The chemical problem at this site on the DUF7455 domain-containing protein from Actinomycetota was how to cover a mixed surface. Greasy side chains from a helix and strands lay beside loops offering an aspartate, a serine and exposed backbone. A binder has to bury the former while replacing the hydrogen bonds that the latter would otherwise make with water.

Target sequence: MNATLTEAPNKVTEFDRCDACGAKAQVAVTLSGGGFLTFCRHHARKHREALEAVEARIVESELEEDQADEVASPR

Starting minibinder, 93 residues: MSEEMRREYREIIRELERAERVLMRGRARRAYRILLRLIRRAEEARREHGAYFEDVVNHVKMVAFYAEKEDLDSARIYARIALRDLRRMLAAN

A model of the two together, with the target as the first chain:
């Protein structure tokens, strides 16, 4: 079978910034039309319900943050 | 993108800018009413013109989600993101 999806999922890079606040992005979001958004963990969590309501694809960075208590930097 | 599609993009952007101004004045419910009509307009444009309007629908729905909840801060953030992305799409195509 000639697979049609050969591209890796969109991921944040070290150059991506949070679309909401400009901090380093740690979460990538792909909309169903191919649009690409990036967020820090704070704004990704804050906006998760809206993103899920439009069935966006969400991919988190795994860089240096597999500690369980990194959740929700305040602000 | 055809000239007809570009005109529709500009009209949707104009209405989203209006909703953003209403949000900035703290009128979440009034902004929501604008956004509901805009969702329907975006869905009709998607039906008529196709994929270029898929994310227009997604963006307006995300702003409306927060306007309905009267979460002004989130609605304002998402309106700014939506306008940026729609303007980029229009400029690139």
């Amino acid at each position: 079978m000639n697979a049609t999806l050969t591209e890796a999922p969109n991921k944040v890079t070290e150059f991506d910034r949070c679309d909401a606040c400009g901090a380093k992005a740690q979460v990538a979001v792909t909309l169903s039309g191919g649009g690409f958004l990036t967020f820090c963990r704070h704004h990704a969590r804050k906006h998760r319900e809206a993103l899920e309501a439009v069935e966006a694809r969400i991919v988190e960075s795994e860089l240096e943050e597999d500690q369980a208590d990194e959740v929700a930097s305040p602000r | 993108m055809s000239e007809e599609m570009r005109r529709e993009y500009r009209e949707i952007i104009r209405e989203l800018e209006r909703a953003e101004r209403v949000l900035m004045r703290g009128r979440a419910r009034r902004a929501y009413r604008i956004l509901l009509r805009l969702i329907r307009r975006a869905e009709e444009a998607r039906r008529e013109h196709g994929a270029y309007f898929e994310d227009v629908v997604n963006h307006v729905k995300m702003v409306a989600f927060y306007a309905e909840k009267e979460d002004l801060d989130s609605a304002r953030i998402y309106a700014r993101i939506a306008l940026r992305d729609l303007r980029r799409m229009l400029a690139a195509n």

Every structure and binding effect described here was computed rather than measured. The binder met the target with its third and fourth helices, and each candidate added one mutation to the current lead, initially the starting design.

## Candidate 1: R80F

Binder R80, on helix 4, hydrogen-bonded to the backbone of target loop residues D19 and A20. Replacing it with phenylalanine was predicted to diminish binding, and the mutation was dropped. F80 made no lasting contact with the target, probably because a phenyl ring has no hydrogen-bond donors to offer backbone carbonyls.

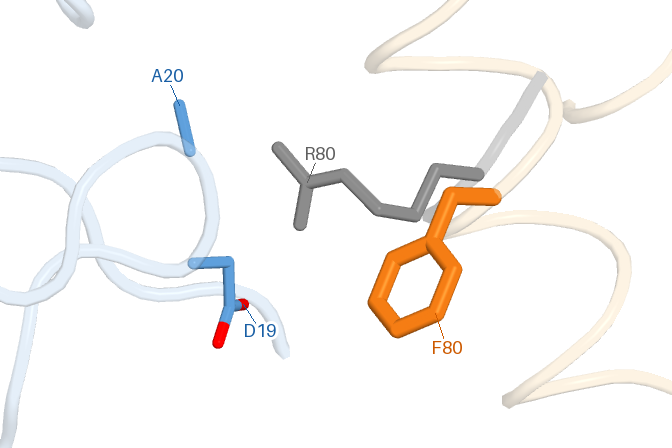
R80F beside target D19 and A20, with the old side chain in gray, the new one in orange and target residues in blue. Only one of the repeated predictions is pictured each time, with dashes for its possible hydrogen bonds; the description keeps to bonds found in a majority of the models.

## Candidate 2: E54D

On binder helix 3, E54 hydrogen-bonded to target S32 and rested against S32 and G33. Computed binding went down sharply when it was shortened to aspartate. The candidate could not be placed reliably on the target, so its contacts were unknown. Since the charge was preserved, the likely problem was reach.

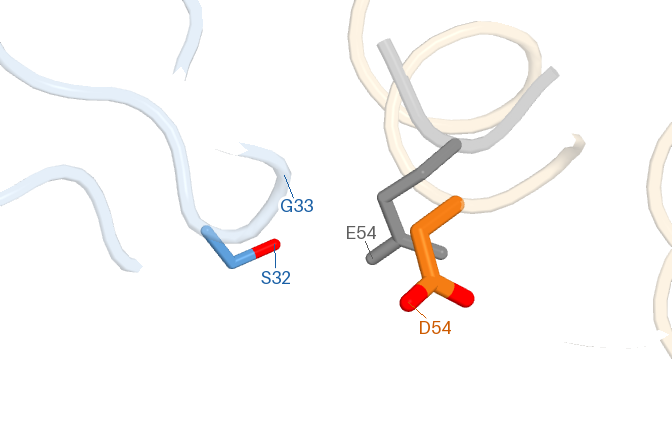
E54D with target residues S32 and G33.

## Candidate 3: N58D

This mutation turned an amide into a carboxylate at binder N58, a helix 3 residue that hydrogen-bonded to target S32 and touched target V54. It was predicted to impair binding.

D58 kept both contacts and added a hydrogen bond to the S32 backbone. Elsewhere, however, binder E54 lost its bond to S32, and binder R80 lost its bond to the target A20 backbone. A second negative charge one helical turn from E54 may have disturbed that neighbor, outweighing the local gain.

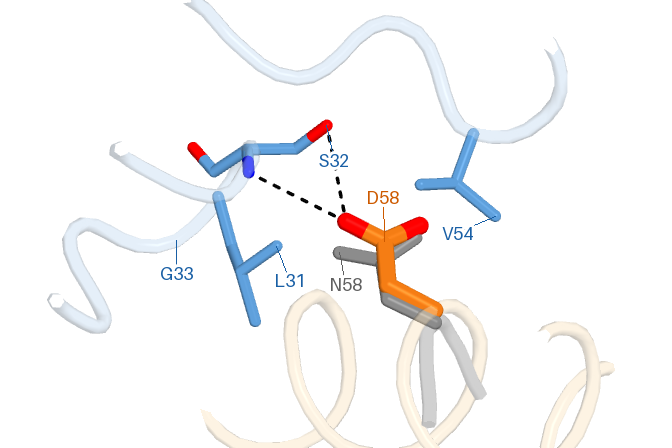
N58D among target L31, S32, G33 and V54.

## Candidate 4: K69T

Binder K69, farther along helix 3, only grazed E49 on the target helix. Threonine in its place was predicted to diminish binding greatly, and no dependable bound arrangement emerged. So marginal a contact did not explain so large an effect. Lysine may have supplied longer-range attraction to E49, and beta-branched threonine is also less comfortable in a helix.

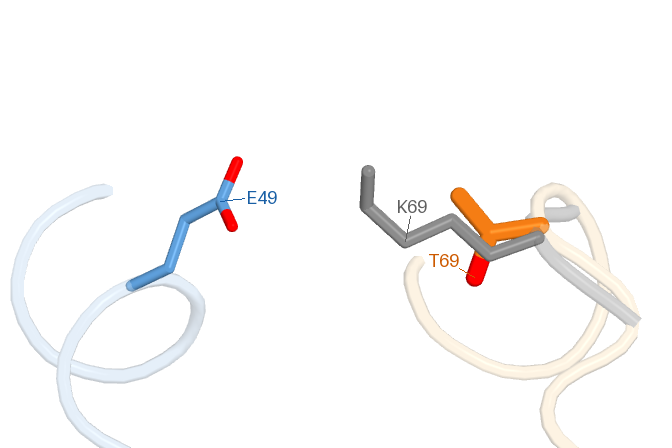
K69T near target E49.

## Candidate 5: I81K

I81, on binder helix 4, lay against target D19 and the strand residue F39. With lysine there, computed binding went far down, and the complex had no well-defined geometry. A plausible reading was that the spot beside the F39 ring suited a hydrocarbon, whereas a charged amine would pay heavily to shed its water.

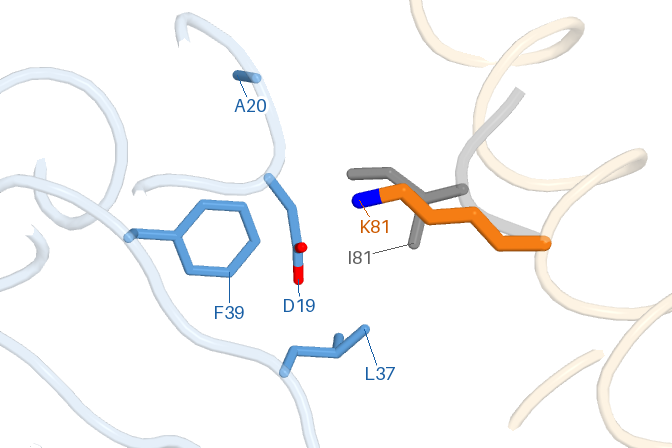
I81K with target D19, A20, L37 and F39.

## Candidate 6: E54L

Here leucine replaced binder E54, the glutamate that lay along target S32 and G33 and hydrogen-bonded to the serine. The mutation was predicted to impair binding severely.

L54 still touched both loop residues, but the hydrogen bond was gone, as was the one from binder R80 to the target D19 backbone. Taken with E54D, this suggested that the position needed both length and a polar tip, since neither charge nor bulk alone sufficed.

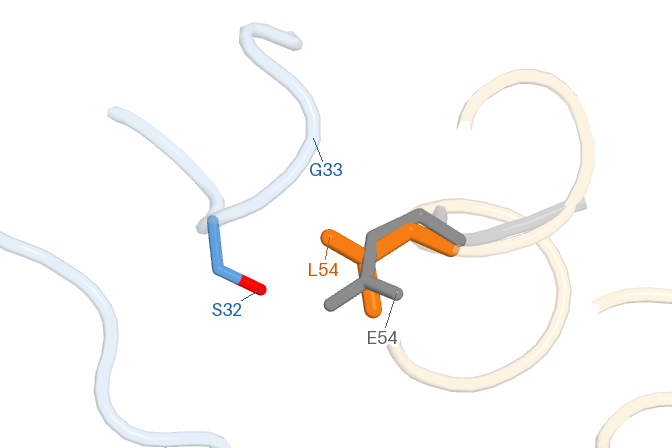
E54L alongside target S32 and G33.

## Candidate 7: K69Y

Tyrosine brought a large aromatic ring to binder position 69, where lysine had just brushed target E49. Computed binding went down steeply, leaving the starting design as the current lead. No trustworthy placement was found for the candidate. Because tyrosine is not beta-branched, the lost positive charge looked like a better common explanation for this result and K69T than branching did.

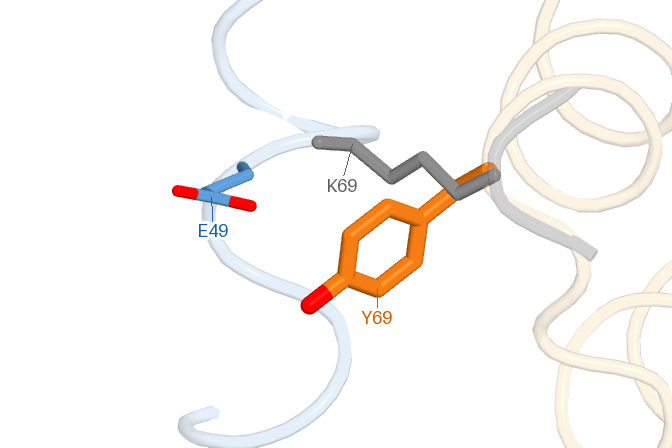
K69Y laid onto the earlier design's pose, with target E49.

## Candidate 8: Y66H

Binder Y66, on helix 3, hydrogen-bonded to target H47 and leaned on H47 and A50 in the target helix. Exchanging it for histidine was predicted to boost binding greatly, and this candidate became the current lead.

H66 kept the same contacts, while binder M62 gained one with target L51. The smaller ring may have let helix 3 settle more snugly against the target while still offering a polar partner to H47. Y66H was carried forward from here.

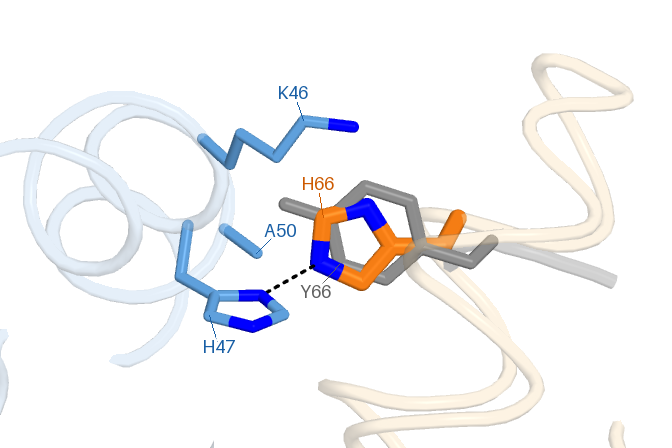
Y66H facing target K46, H47 and A50.

## Candidate 9: K69Q

In the current lead, binder K69 still made only glancing contact with target E49. Glutamine, which is long, polar and helix-friendly but neutral, was predicted to diminish binding markedly. Q69 had no persistent contact with the target. Three quite different replacements had now removed the charge with similar results, pointing to an electrostatic role, although the contacts alone could not establish it.

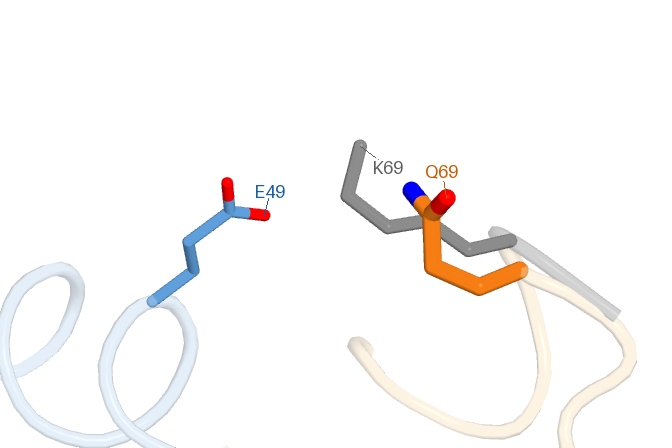
K69Q and target residue E49.

## Candidate 10: R84H

R84, on binder helix 4, formed a salt bridge with target D19 and also lay against it. Mutation to histidine sent computed binding far down and left the binder's position on the target uncertain. Histidine is much shorter than arginine and mostly uncharged at neutral pH, so it probably could not sustain the ion pair.

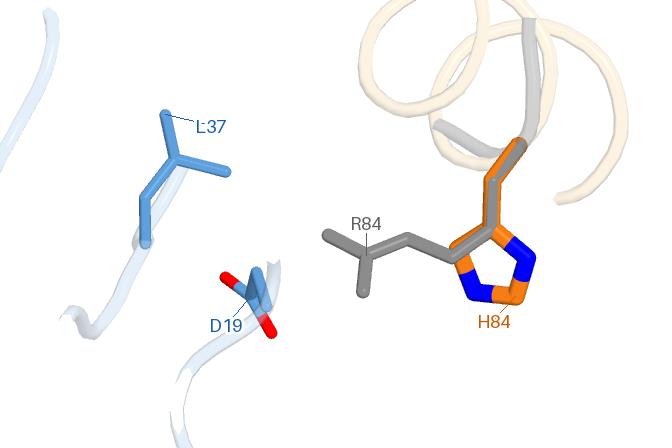
R84H laid onto the earlier design's pose, with target D19 and L37.

## Candidate 11: I81T

Binder I81 touched target D19, A20 and F39 in the current lead. Threonine kept its beta branch in a smaller, more polar side chain. A large impairment of binding was predicted, with no reliable model of the complex. As with lysine, the likely cost was placing a polar group where nonpolar surface had covered F39.

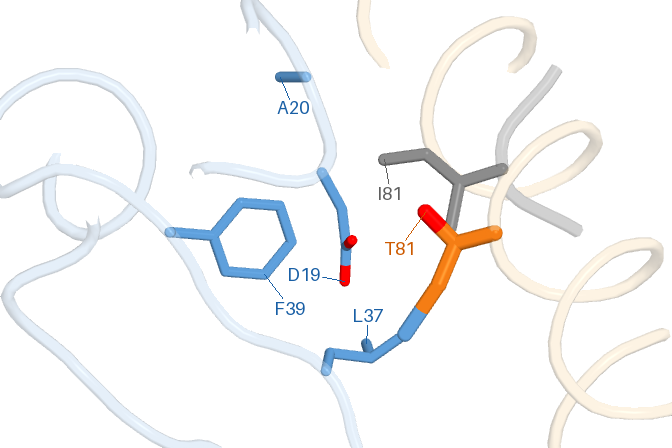
I81T among target D19, A20, L37 and F39.

## Candidate 12: D55S

Binder D55, on helix 3, sat against target L31 and G33 and hydrogen-bonded to the backbone of G33 and G35. Serine at this position was predicted to diminish binding strongly, and the binding mode could not be resolved. Glycines leave their backbone accessible, and a carboxylate can accept bonds from several NH groups at once. A short, neutral hydroxyl presumably could not do that job.

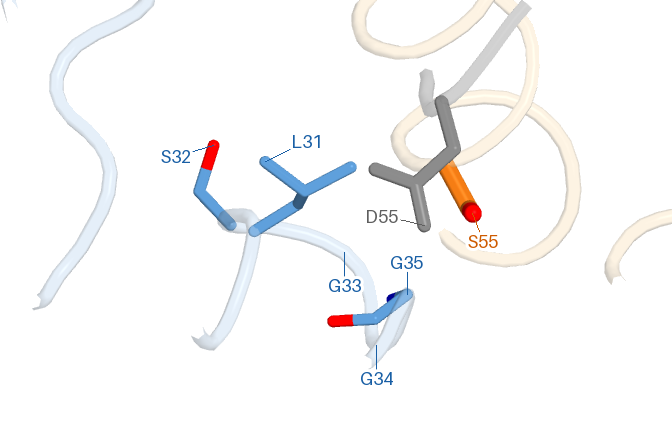
D55S beside target L31, S32, G33, G34 and G35.

## Candidate 13: D55F

Phenylalanine then took the place of binder D55, next to target L31 and the backbone of G33 and G35. Computed binding went down by a wide margin, and there was no credible bound structure to inspect. Both a small polar residue and a large greasy one had now fared poorly, suggesting that the carboxylate's backbone bonds mattered more than any extra contact with L31 could.

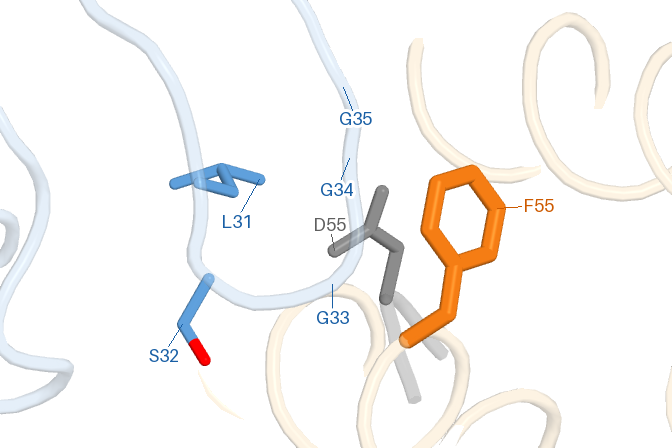
D55F with the target stretch from L31 to G35.

## Candidate 14: I81Y

This mutation enlarged binder I81, nestled against target D19, A20 and F39, to tyrosine. It was predicted to impair binding heavily, and the candidate's placement remained unclear. Aromatic rings can pair favorably, but this one may have been too bulky or its hydroxyl poorly accommodated. With the lysine and threonine results, that argued for a medium-sized aliphatic side chain.

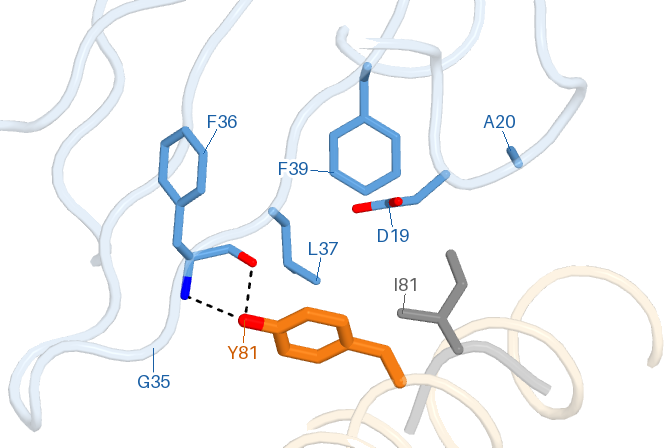
I81Y with target D19, A20, G35, F36, L37 and F39.

## Candidate 15: R80F

R80F came up again, now in the presence of Y66H, with binder R80 still hydrogen-bonded to the backbone of target D19 and A20. This time the predicted drop in binding was large. F80 again found no stable partner on the target, so the change on helix 3 had apparently not made this polar contact on helix 4 dispensable.

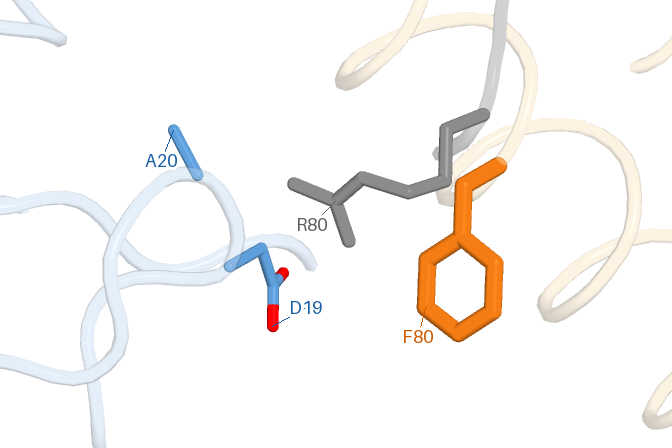
R80F next to target D19 and A20.

## Candidate 16: R80K

Lysine preserved the positive charge of binder R80 while changing the group that bonded to the target D19 and A20 backbone. Computed binding went down substantially.

K80 held no consistent target contact, and a new hydrogen bond from binder Y78 to target H47 did not compensate. Charge alone therefore seemed insufficient. Arginine's longer reach and flat array of donors probably suited this loop in a way that neither lysine nor phenylalanine could.

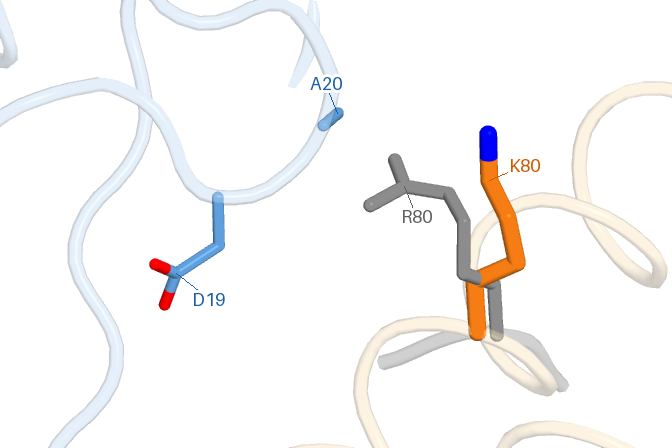
R80K with target residues D19 and A20.

## Candidate 17: M62L

Binder M62, on helix 3, covered the nonpolar patch formed by target A50, L51 and V54. Leucine there was predicted to improve binding, and the mutation was kept.

L62 covered the same residues. Binder D55 gained a hydrogen bond to the target G34 backbone, and binder Y78 gained one to target H47, while binder H66 lost its own bond to H47. Leucine is less flexible than methionine and may have filled the patch at a lower entropic cost, though the rearranged hydrogen bonds could also have contributed.

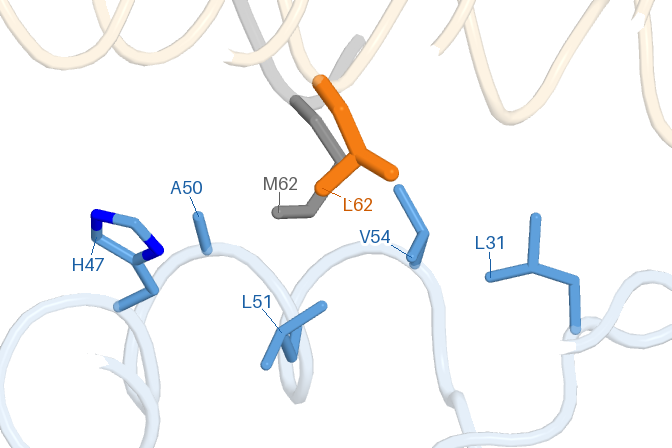
M62L among target L31, H47, A50, L51 and V54.

## The resulting design

The best design overall was candidate 17, which carried Y66H and M62L. Its predicted binding was far better than that of the starting design, and its interface was modelled with confidence.

Final sequence: MSEEMRREYREIIRELERAERVLMRGRARRAYRILLRLIRRAEEARREHGAYFEDVVNHVKLVAFHAEKEDLDSARIYARIALRDLRRMLAAN

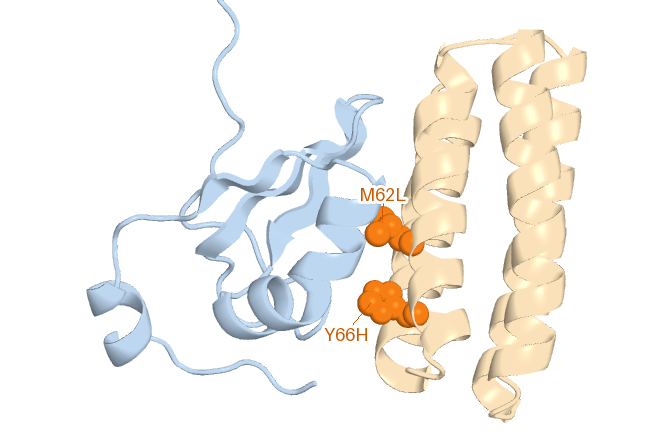
The whole final complex, with the target in pale blue, the binder in pale orange and the side chains changed by M62L and Y66H as orange spheres.

## What the target wanted

At the target's loops, the predictions favored polar side chains of particular shape. On binder helix 3, that meant aspartate at 55 for the backbone of target G33 to G35, with glutamate at 54 and neutral asparagine at 58 for target S32. On helix 4, it meant arginines at 80 and 84, which in the final model engaged the backbone and carboxylate of target D19, respectively.

On the nonpolar surfaces, they favored medium-sized aliphatic residues: binder L62 against target A50, L51 and V54, and binder I81 against target F39. Histidine was preferred to tyrosine at binder 66, beside target A50, and lysine was preferred at 69, possibly for its charge near target E49. Binder H59, F65, I77 and Y78 added packing, and S74 and Y78 hydrogen-bonded to target H47, but none of these positions was varied.

The predictions disfavored shortening or removing the groups that bonded to the loops, adding an acid at binder 58, neutralizing 69, and putting polar or bulky residues at 81. Even the charge-preserving swaps E54D and R80K were predicted to impair binding greatly, so at the loops the models appeared to reward reach and hydrogen-bond geometry as well as charge.